Designing an antibody Fv against a PilZ domain-containing protein

The site on this target, a PilZ domain-containing protein from Myxococcota, poses a problem of mixed chemistry. Its strands display arginines among aromatic and aliphatic side chains, while a neighboring loop presents acidic residues and exposed backbone. A binder has to cover nonpolar surface while compensating charged and polar groups for the water they lose.

Target sequence, possibly one domain of the protein: MQERRSATRIDKVFRVLISTEELGDQWYVARNISSTGMFVEMSEPLPLRTKVIVRFALPGEDAAICAMARVQNHYYLHYNEGDDLRGLTGVGVRFLRFVPEVGAPVPRHKLH

Starting Fv: VH: QITLKESGPTLVKPTQTLTLTCTVSGFSLTDYDVHWIRQPPGKALEWLGVIEKNGKKIYNAAFMSRLTITKDNSKNQVVLTMNNMDPVDTATYYCARFDDITPEGTYWGQGTLVTVSS VL: DIQMTQSPSSLSASVGDRVTITCKASQDIKIFLAWYQQKPGKAPKLLIYDVKNRKTGVPDRFSGSGYGTDFTFTISSLQPEDIATYFCQQDFRYPFTFGQGTKLEIK

Predicted structure:
């Protein structure tokens, strides 16, 4: 088997729709992505190994990507936003499989 | 090429019903939501409502008593109906495609000015 | 409803100046904020979505920053063709709401 290097992570901030059986569709903020996963900001992290559907578009792209993923890690990070220090809690999700799917519209009012 | 184009009357008398048609091209109304937004002269844009790809309609509460949005997927047409027009309803009316997963793919019609006066 | 409040309402600047416009949301909208340019008699033109992401074809002198409730739009070096009204929009919750706009003029 040919050796496979770690996937390159891209530090981009974008919206991601995450679907779970318990919570339905919820909007989150992704902070980076690679071919194998993404880091998603979450104040109440989903449990480890939770299977989710993630829907998003990369910045500059107008095509939606849909993937089955699993919560791999929990993180608590500090970072600077300009002159401000911010703390954030989040999850790393690992992509299990990309699926061809036309995302259903998510009514904004369902976010609560 | 994705386009949206508003058509309908440009002058309406008070109390009359406004009907505007948005004709879309380059995408299917079964795949995307279409929104209506208006802009009174010199004022902020006001979101009126949306008809979602699945046919669900959501209206701004400020207009919902007199606003109807319908569509015909096969004709690529979305129709705005607004009853009981008043001079304060004078505005440029836009249809637009907003997509909540892919904001890059936002498209606006050119708009049509509707004047409400005697 | 989420109110979007812009500052300033108008602004006059010289070519080459750095221009800054702020937008405040009445509720936390995370990154669900866009910036538009509108010239007289024209439809709004999307410049920036998700706070920082320039739409394809938008010059890199246009930028945005912020999170939650406080957002900033910047033109790093003003050009003559940038005369327009600029406004923010939230798409976090219906109804979508728009800032009242900032009219930008060249001295």
């Amino acid at each position: 088997m040919q050796e496979r290097r770690s996937a390159t992570r891209i530090d981009k901030v974008f919206r991601v729709l995450i679907s779970t059986e318990e919570l339905g569709d919820q909007w989150y903020v992704a902070r980076n992505i690679s071919s194998t996963g993404m880091f998603v900001e979450m104040s109440e992290p989903l449990p480890l190994r939770t299977k989710v559907i993630v829907r998003f578009a990369l910045p500059g792209e107008d095509a939606a990507i849909c993937a089955m993923a699993r919560v791999q890690n929990h993180y608590y990070l500090h970072y600077n936003e300009g002159d401000d220090l911010r703390g954030l809690t989040g999850v790393g999700v690992r992509f299990l499989r990309f699926v061809p799917e036309v995302g259903a519209p998510v009514p904004r009012h369902k976010l609560h | 090429q994705i386009t949206l184009k508003e058509s309908g009357p440009t002058l309406v008398k008070p109390t009359q019903t406004l009907t505007l048609t948005c004709t879309v091209s380059g995408f299917s109304l079964t795949d995307y939501d279409v929104h209506w937004i208006r802009q009174p002269p010199g004022k902020a844009l006001e979101w009126l409502g949306v008809i979602e790809k699945n046919g669900k309609k959501i209206y701004n509460a400020a207009f919902m008593s007199r606003l109807t949005i319908t569509k015909d997927n096969s004709k690529n047409q979305v129709v705005l109906t607004m009853n009981n027009m008043d001079p304060v309803d004078t505005a440029t009316y836009y249809c637009a495609r907003f997509d909540d997963i892919t904001p890059e793919g936002t498209y606006w019609g050119q708009g049509t000015l509707v004047t409400v006066s005697s | 409803d989420i109110q979007m409040t812009q500052s300033p309402s108008s602004l006059s600047a010289s070519v080459g100046d750095r221009v800054t416009i702020t937008c405040k949301a009445s509720q936390d909208i995370k990154i669900f904020l866009a910036w538009y340019q509108q010239k007289p008699g024209k439809a709004p033109k999307l410049l920036i979505y998700d706070v920082k992401n320039r739409k394809t074809g938008v010059p890199d002198r246009f930028s945005g920053s912020g999170y939650g409730t406080d957002f900033t739009f910047t033109i790093s070096s003003l050009q003559p063709e940038d005369i327009a009204t600029y406004f923010c929009q939230q798409d976090f919750r219906y109804p979508f709401t728009f800032g009242q706009g900032t009219k930008l003029e060249i001295k």

Binder residues carry the prefix H: or L: for the heavy or light chain, and target residues have none. Numbering is sequential along each chain and follows no antibody scheme. All structures and binding outcomes here are computed, and none has been measured. Each candidate is made from, and compared with, the working design, the best so far.

1. What does H:E104G + L:Y49F + L:Y94G do to the starting Fv? H:E104 lies against G60, E61 and D62, framework residue L:Y49 hydrogen-bonds to the G60 backbone, and L:Y94 has no persistent contact.

Prediction: The candidate is strongly disfavored by the calculation. H:G104 only grazes D62, L:F49 rests on P59 without the hydrogen bond, and L:G94 stays unengaged. The pose shifts, and L:K30 loses its bond to the W27 backbone. A looser hold on the loop may be responsible, though no mutation is isolated.

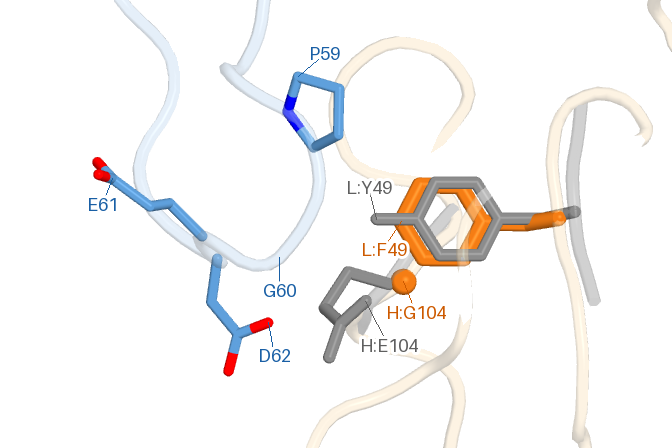
H:E104G and L:Y49F near P59 to D62, with old side chains gray, new ones orange and target residues blue. In every panel, a dashed line is a polar contact in that particular model; the discussion ignores those that don't recur across predictions.

2. L:D91, in CDR-L3, forms a salt bridge with R15. How does L:D91Y fare?

Prediction: It comes out far behind, with no reliable pose. Tyrosine removes the charge and adds bulk, either of which could disturb the fit around R15.

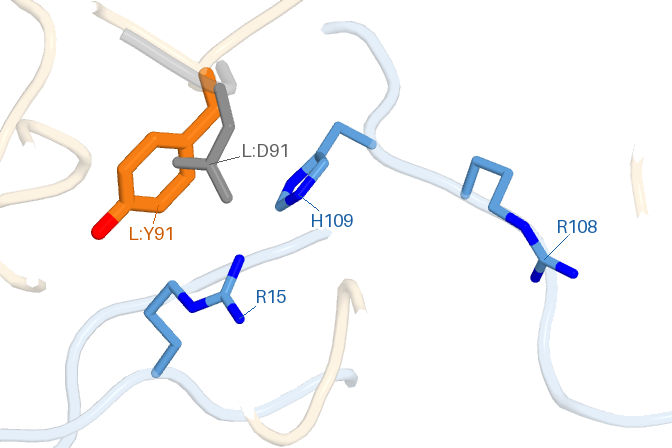
L:D91Y with target R15, R108 and H109.

3. What follows from L:Y94F, at a CDR-L3 position with no lasting target contact?

Prediction: Predicted affinity is essentially unchanged, and the mutation is not kept. Phenylalanine also finds no steady partner, so the hydroxyl appears to matter little.

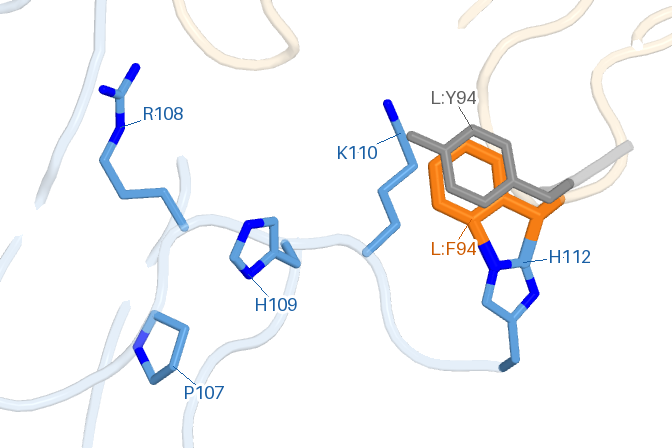
L:Y94F with target P107 to K110 and H112.

4. In CDR-H3, H:I101 packs against W27, R55 and F56. What is the effect of H:I101H?

Prediction: Predicted affinity is lower. Histidine touches W27, R55 and A64 but leaves F56, while H:T102 loses A63 and A64 and H:E104 loses D62. A flat, polar ring probably fits this largely nonpolar patch less well than isoleucine.

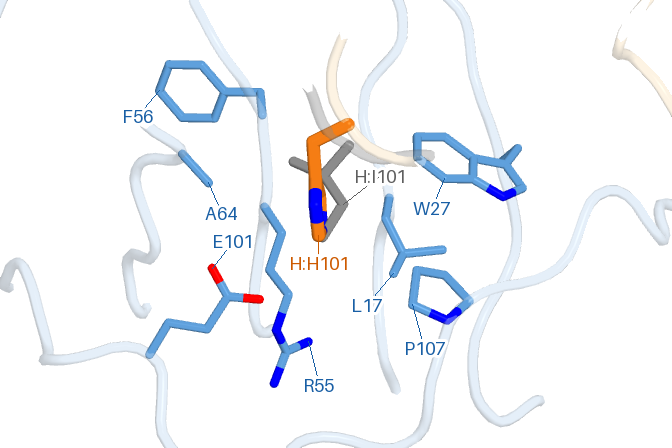
H:I101H with target L17, W27, R55, F56 and A64.

5. Its neighbor H:T102 touches A57, D62, A63 and A64. How does H:T102V compare?

Prediction: It is favored by the calculation and becomes the working design. Valine retains A57, D62 and A64. Exchanging a hydroxyl for a methyl preserves the branched shape and plausibly makes burial beside the alanines less costly.

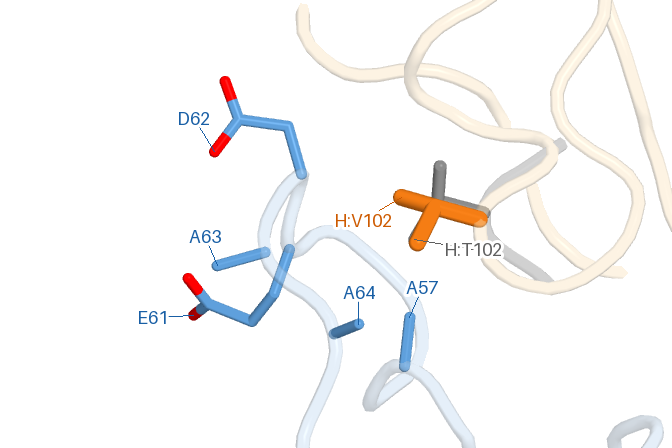
H:T102V with target A57 and E61 to A64.

6. What happens with L:F32W + L:Y49M + L:D50N? L:F32 lies against R15 and W27, and L:Y49 bonds to the G60 backbone. L:D50, in CDR-L2, engages R15 through packing, a salt bridge and a hydrogen bond to its backbone.

Prediction: The set is predicted to destabilize the complex severely, and no dependable pose emerges. Lost charge, a lost hydroxyl and a larger ring could each contribute.

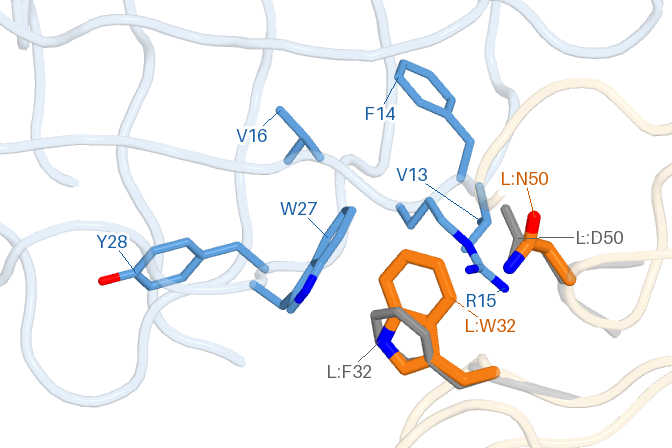
L:D50N and L:F32W laid onto the earlier design's pose, near V13 to V16, W27 and Y28.

7. What does L:Y49N do alone, replacing the tyrosine that bonds to the G60 backbone?

Prediction: Predicted affinity is much lower. Asparagine makes no stable contact, and the pose moves so that H:D100 and L:D91 meet H109. Although it can form hydrogen bonds, asparagine is probably too short to reach the loop.

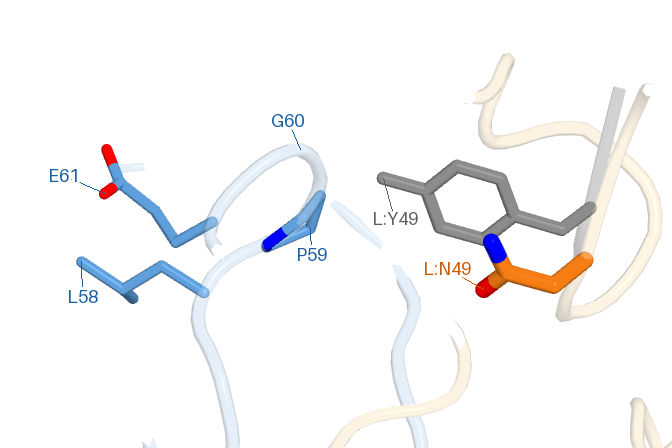
L:Y49N with target L58 to E61.

8. L:D50 pairs with both the side chain and the backbone of R15. Where does L:D50R land?

Prediction: It comes out far behind, without a trustworthy pose. A long cation in place of the carboxylate would be expected to repel R15 and perhaps crowd it.

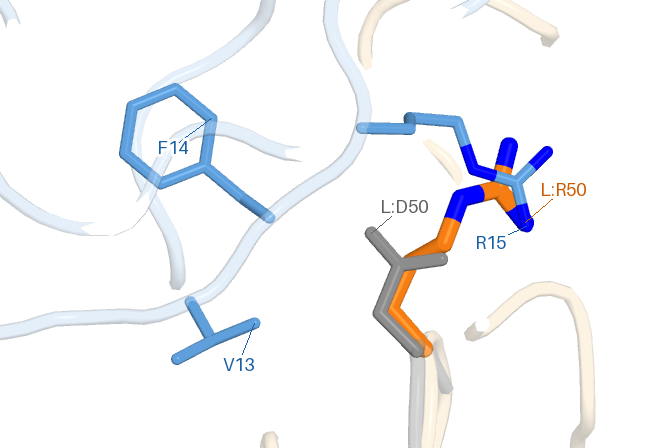
L:D50R laid onto the earlier design's pose, near V13, F14 and R15.

9. What comes of L:D91E, which lengthens the other acid bridged to R15?

Prediction: The calculation disfavors it. Glutamate still makes the salt bridge, so the contacts do not explain the drop. The extra methylene may impose strain or add flexibility that binding must freeze.

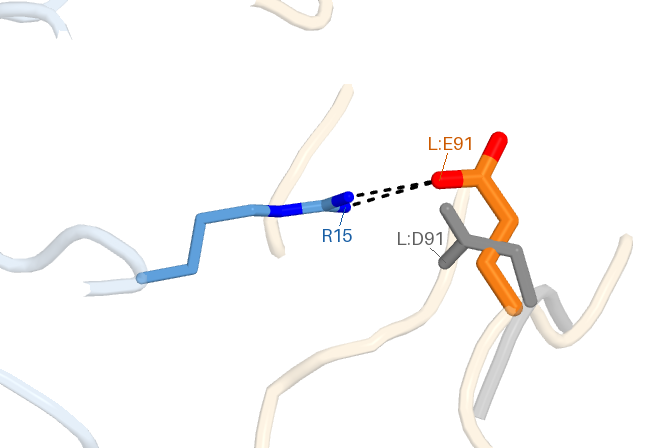
L:D91E with target R15.

10. In CDR-L1, L:F32 covers R15 and W27. How does L:F32V perform?

Prediction: It is predicted to destabilize the complex. Valine scarcely reaches R15 and loses W27, although L:Y67 gains contact with E41. The side chain seems too short to span both partners.

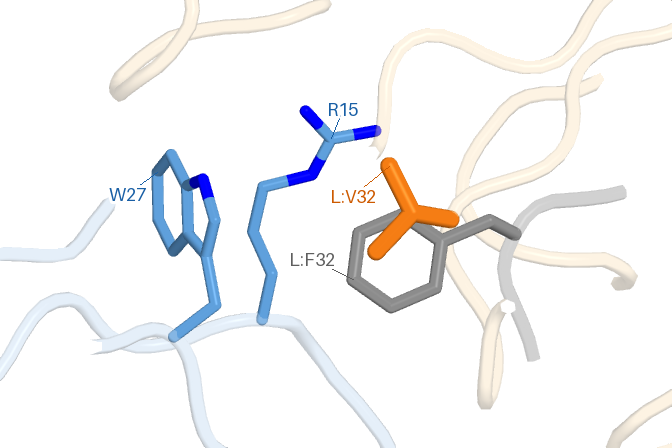
L:F32V with target R15 and W27.

11. What is the result of H:I101Y + L:D50W + L:D91E? In the working design, H:I101 touches L17, W27, R55 and F56, and both aspartates pair with R15.

Prediction: Predicted affinity is far lower, and the pose is uncertain. L:D91E is already disfavored alone, and the two large aromatics probably add crowding, with tryptophan also removing a charge partner of R15.

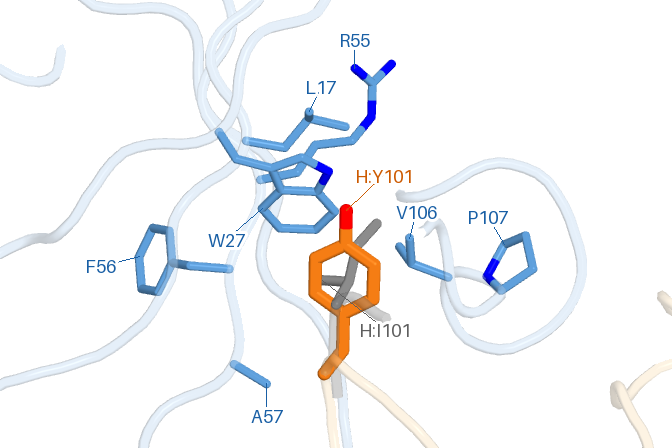
H:I101Y with target L17, W27 and R55 to A57.

12. How does H:V102H + H:E104R + L:K30W fare? H:V102 sits against A57, D62 and A64, H:E104 against G60 to D62, and L:K30 now against V29 only.

Prediction: The calculation strongly disfavors it and cannot place the binder with confidence. Arginine might seem to complement the acidic loop, but all three side chains grow, and their bulk may outweigh any attraction.

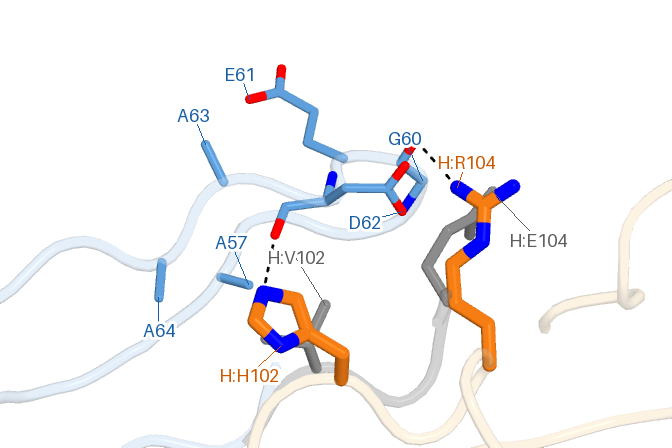
H:V102H and H:E104R with target A57 and G60 to A64.

13. What does H:D100S + H:E104Q + L:F92Y bring? H:D100 has a backbone hydrogen bond to R15 and touches W27, H:E104 lies along G60 to D62, and L:F92 has no regular partner.

Prediction: This candidate comes out ahead, and all three mutations enter the working design. H:S100 keeps the aspartate's contacts, and L:Y92 remains unengaged. H:Q104 hydrogen-bonds to D62 and to the backbone of G60 and E61. Replacing an acid with a neutral donor beside an acidic loop is a likely reason, though it is not tested alone.

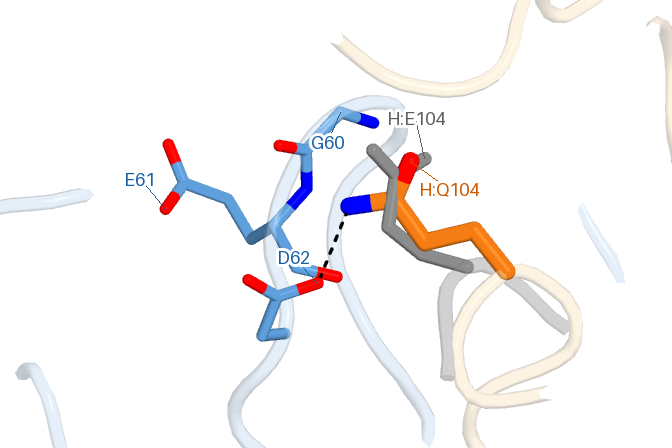
H:E104Q with target G60, E61 and D62.

14. What happens when L:D50F puts a ring in place of the aspartate that salt-bridges and hydrogen-bonds to R15?

Prediction: It is predicted to destabilize the complex greatly. Phenylalanine lies against F14 and R15, and L:I31 also reaches R15, but the aspartate's polar bonds are gone. H:P103 loses R15, and L:N53 loses its bond to the V13 backbone. Added packing apparently cannot replace this network.

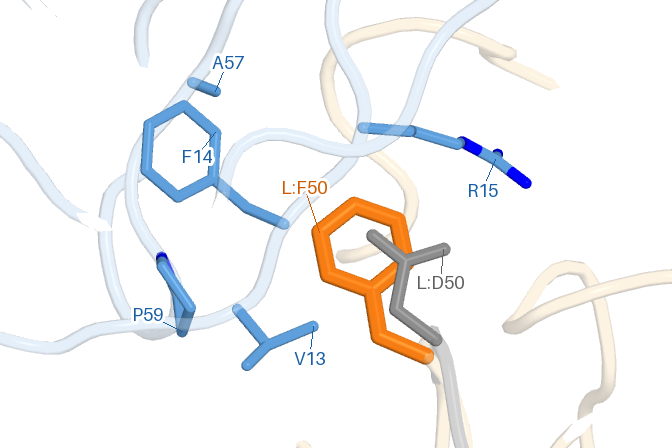
L:D50F with target V13 to R15, A57 and P59.

15. Where does L:F32N + L:D50G + L:K52L fall? L:F32 touches R15 and W27, L:D50 holds R15, and L:K52 has no consistent contact.

Prediction: It comes out behind. In a shifted pose, L:N32 keeps both partners, L:G50 only brushes R15, and L:L52 is unengaged. H:I101 gains L17 and A64 and L:I31 gains R15, but H:P103 loses R15 and H:Q104 loses G60. The missing salt bridge is a plausible cause, perhaps softened because glycine adds no bulk.

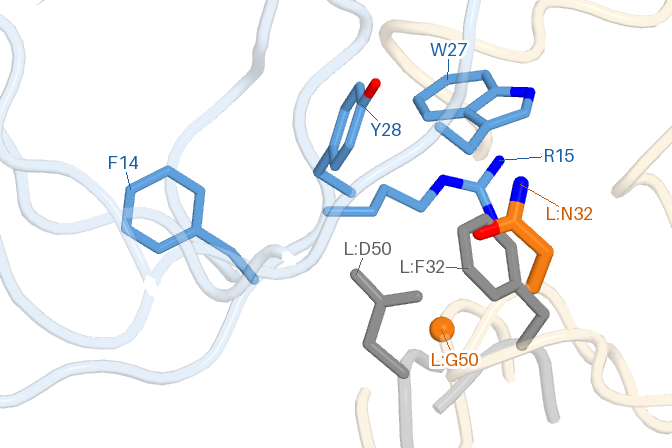
L:F32N and L:D50G with target F14, R15, W27 and Y28.

16. L:K30, in CDR-L1, rests on V29. What is the effect of L:K30L?

Prediction: The candidate is about level in the calculation, so lysine stays. Leucine also rests on V29, suggesting that either side chain's hydrocarbon serves. H:I101 gains L17, and H:Q104 trades its G60 contacts for an L58 backbone bond and packing against E61.

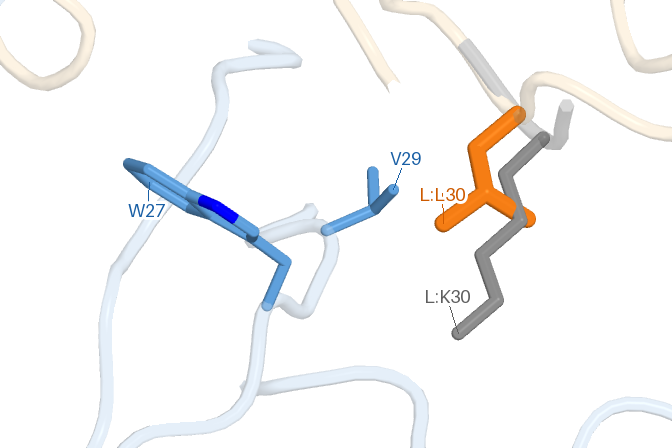
L:K30L with target W27 and V29.

17. How does H:S100R + H:G105S + L:F32L compare? H:S100 has the backbone bond to R15 and touches W27, H:G105 has no lasting contact, and L:F32 covers R15 and W27.

Prediction: Predicted affinity is higher, and all three mutations are carried forward. H:R100 and L:L32 keep their predecessors' contacts, and H:S105 adds none. H:I101 gains L17, L:Y49 gains P59, and H:Q104 leaves G60 to bond to the L58 backbone. Subtle repacking may help, but similar shifts accompany candidate 16, so the contacts leave the gain largely unexplained.

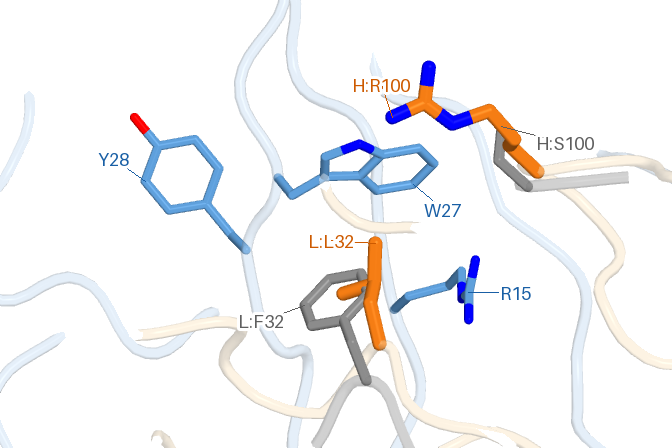
L:F32L and H:S100R with target R15, W27 and Y28.

18. What follows from H:Y32M + L:L32E + L:D91E? H:Y32, in CDR-H1, has no steady partner, L:L32 touches R15 and W27, and L:D91 bridges to R15.

Prediction: The set is disfavored by the calculation. Both glutamates form salt bridges with R15, but L:E32 gives up W27, and H:M32 stays unengaged. H:Q104 switches its L58 bond to D62, L:Y49 loses P59, and L:Y67 loses V29. Another salt bridge apparently does not offset the lost packing and L:D91E, which is disfavored by itself.

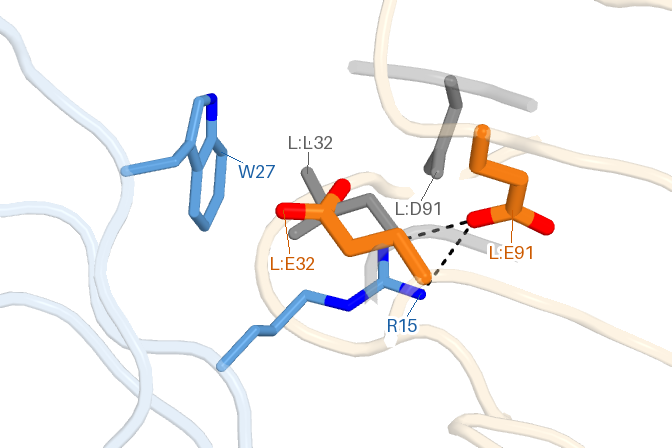
L:L32E and L:D91E with target R15 and W27.

The best design overall is candidate 17, which comes out far ahead of the start in the prediction and has a confidently modelled interface. Relative to the start, it carries H:D100R + H:T102V + H:E104Q + H:G105S + L:F32L + L:F92Y.

Final Fv: VH: QITLKESGPTLVKPTQTLTLTCTVSGFSLTDYDVHWIRQPPGKALEWLGVIEKNGKKIYNAAFMSRLTITKDNSKNQVVLTMNNMDPVDTATYYCARFDRIVPQSTYWGQGTLVTVSS VL: DIQMTQSPSSLSASVGDRVTITCKASQDIKILLAWYQQKPGKAPKLLIYDVKNRKTGVPDRFSGSGYGTDFTFTISSLQPEDIATYFCQQDYRYPFTFGQGTKLEIK

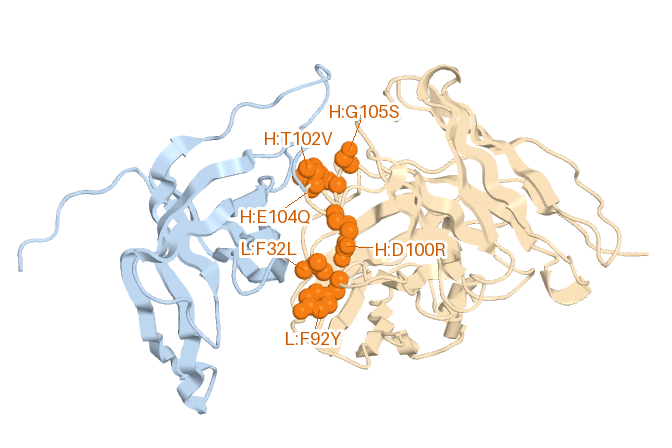
The final complex, with the target pale blue, the binder pale orange and side chains that differ from the start as orange spheres.

What does this target want from a binder? Around R15, the predictions favor aspartates at both L:50 and L:91, supported by packing from H:P103. L:32 is best given a hydrophobic side chain long enough to reach both R15 and W27, such as leucine or phenylalanine. H:100 keeps its backbone bond as aspartate, serine or arginine, so its side chain appears less constrained.

On the nonpolar surfaces, the predictions favor branched aliphatic residues: isoleucine at H:101 against L17, W27, R55 and F56, and valine at H:102 against A57 and A64. Along the loop, they favor tyrosine at L:49 to reach the G60 backbone and probably glutamine at H:104, although that evidence comes from a combined change. L:30 accepts leucine and L:94 accepts phenylalanine with little predicted effect.

The calculations argue against removing either aspartate, lengthening L:D91, shortening L:Y49, shrinking L:32 to valine or putting histidine at H:101. Adding several bulky side chains to the interface at once is also disfavored.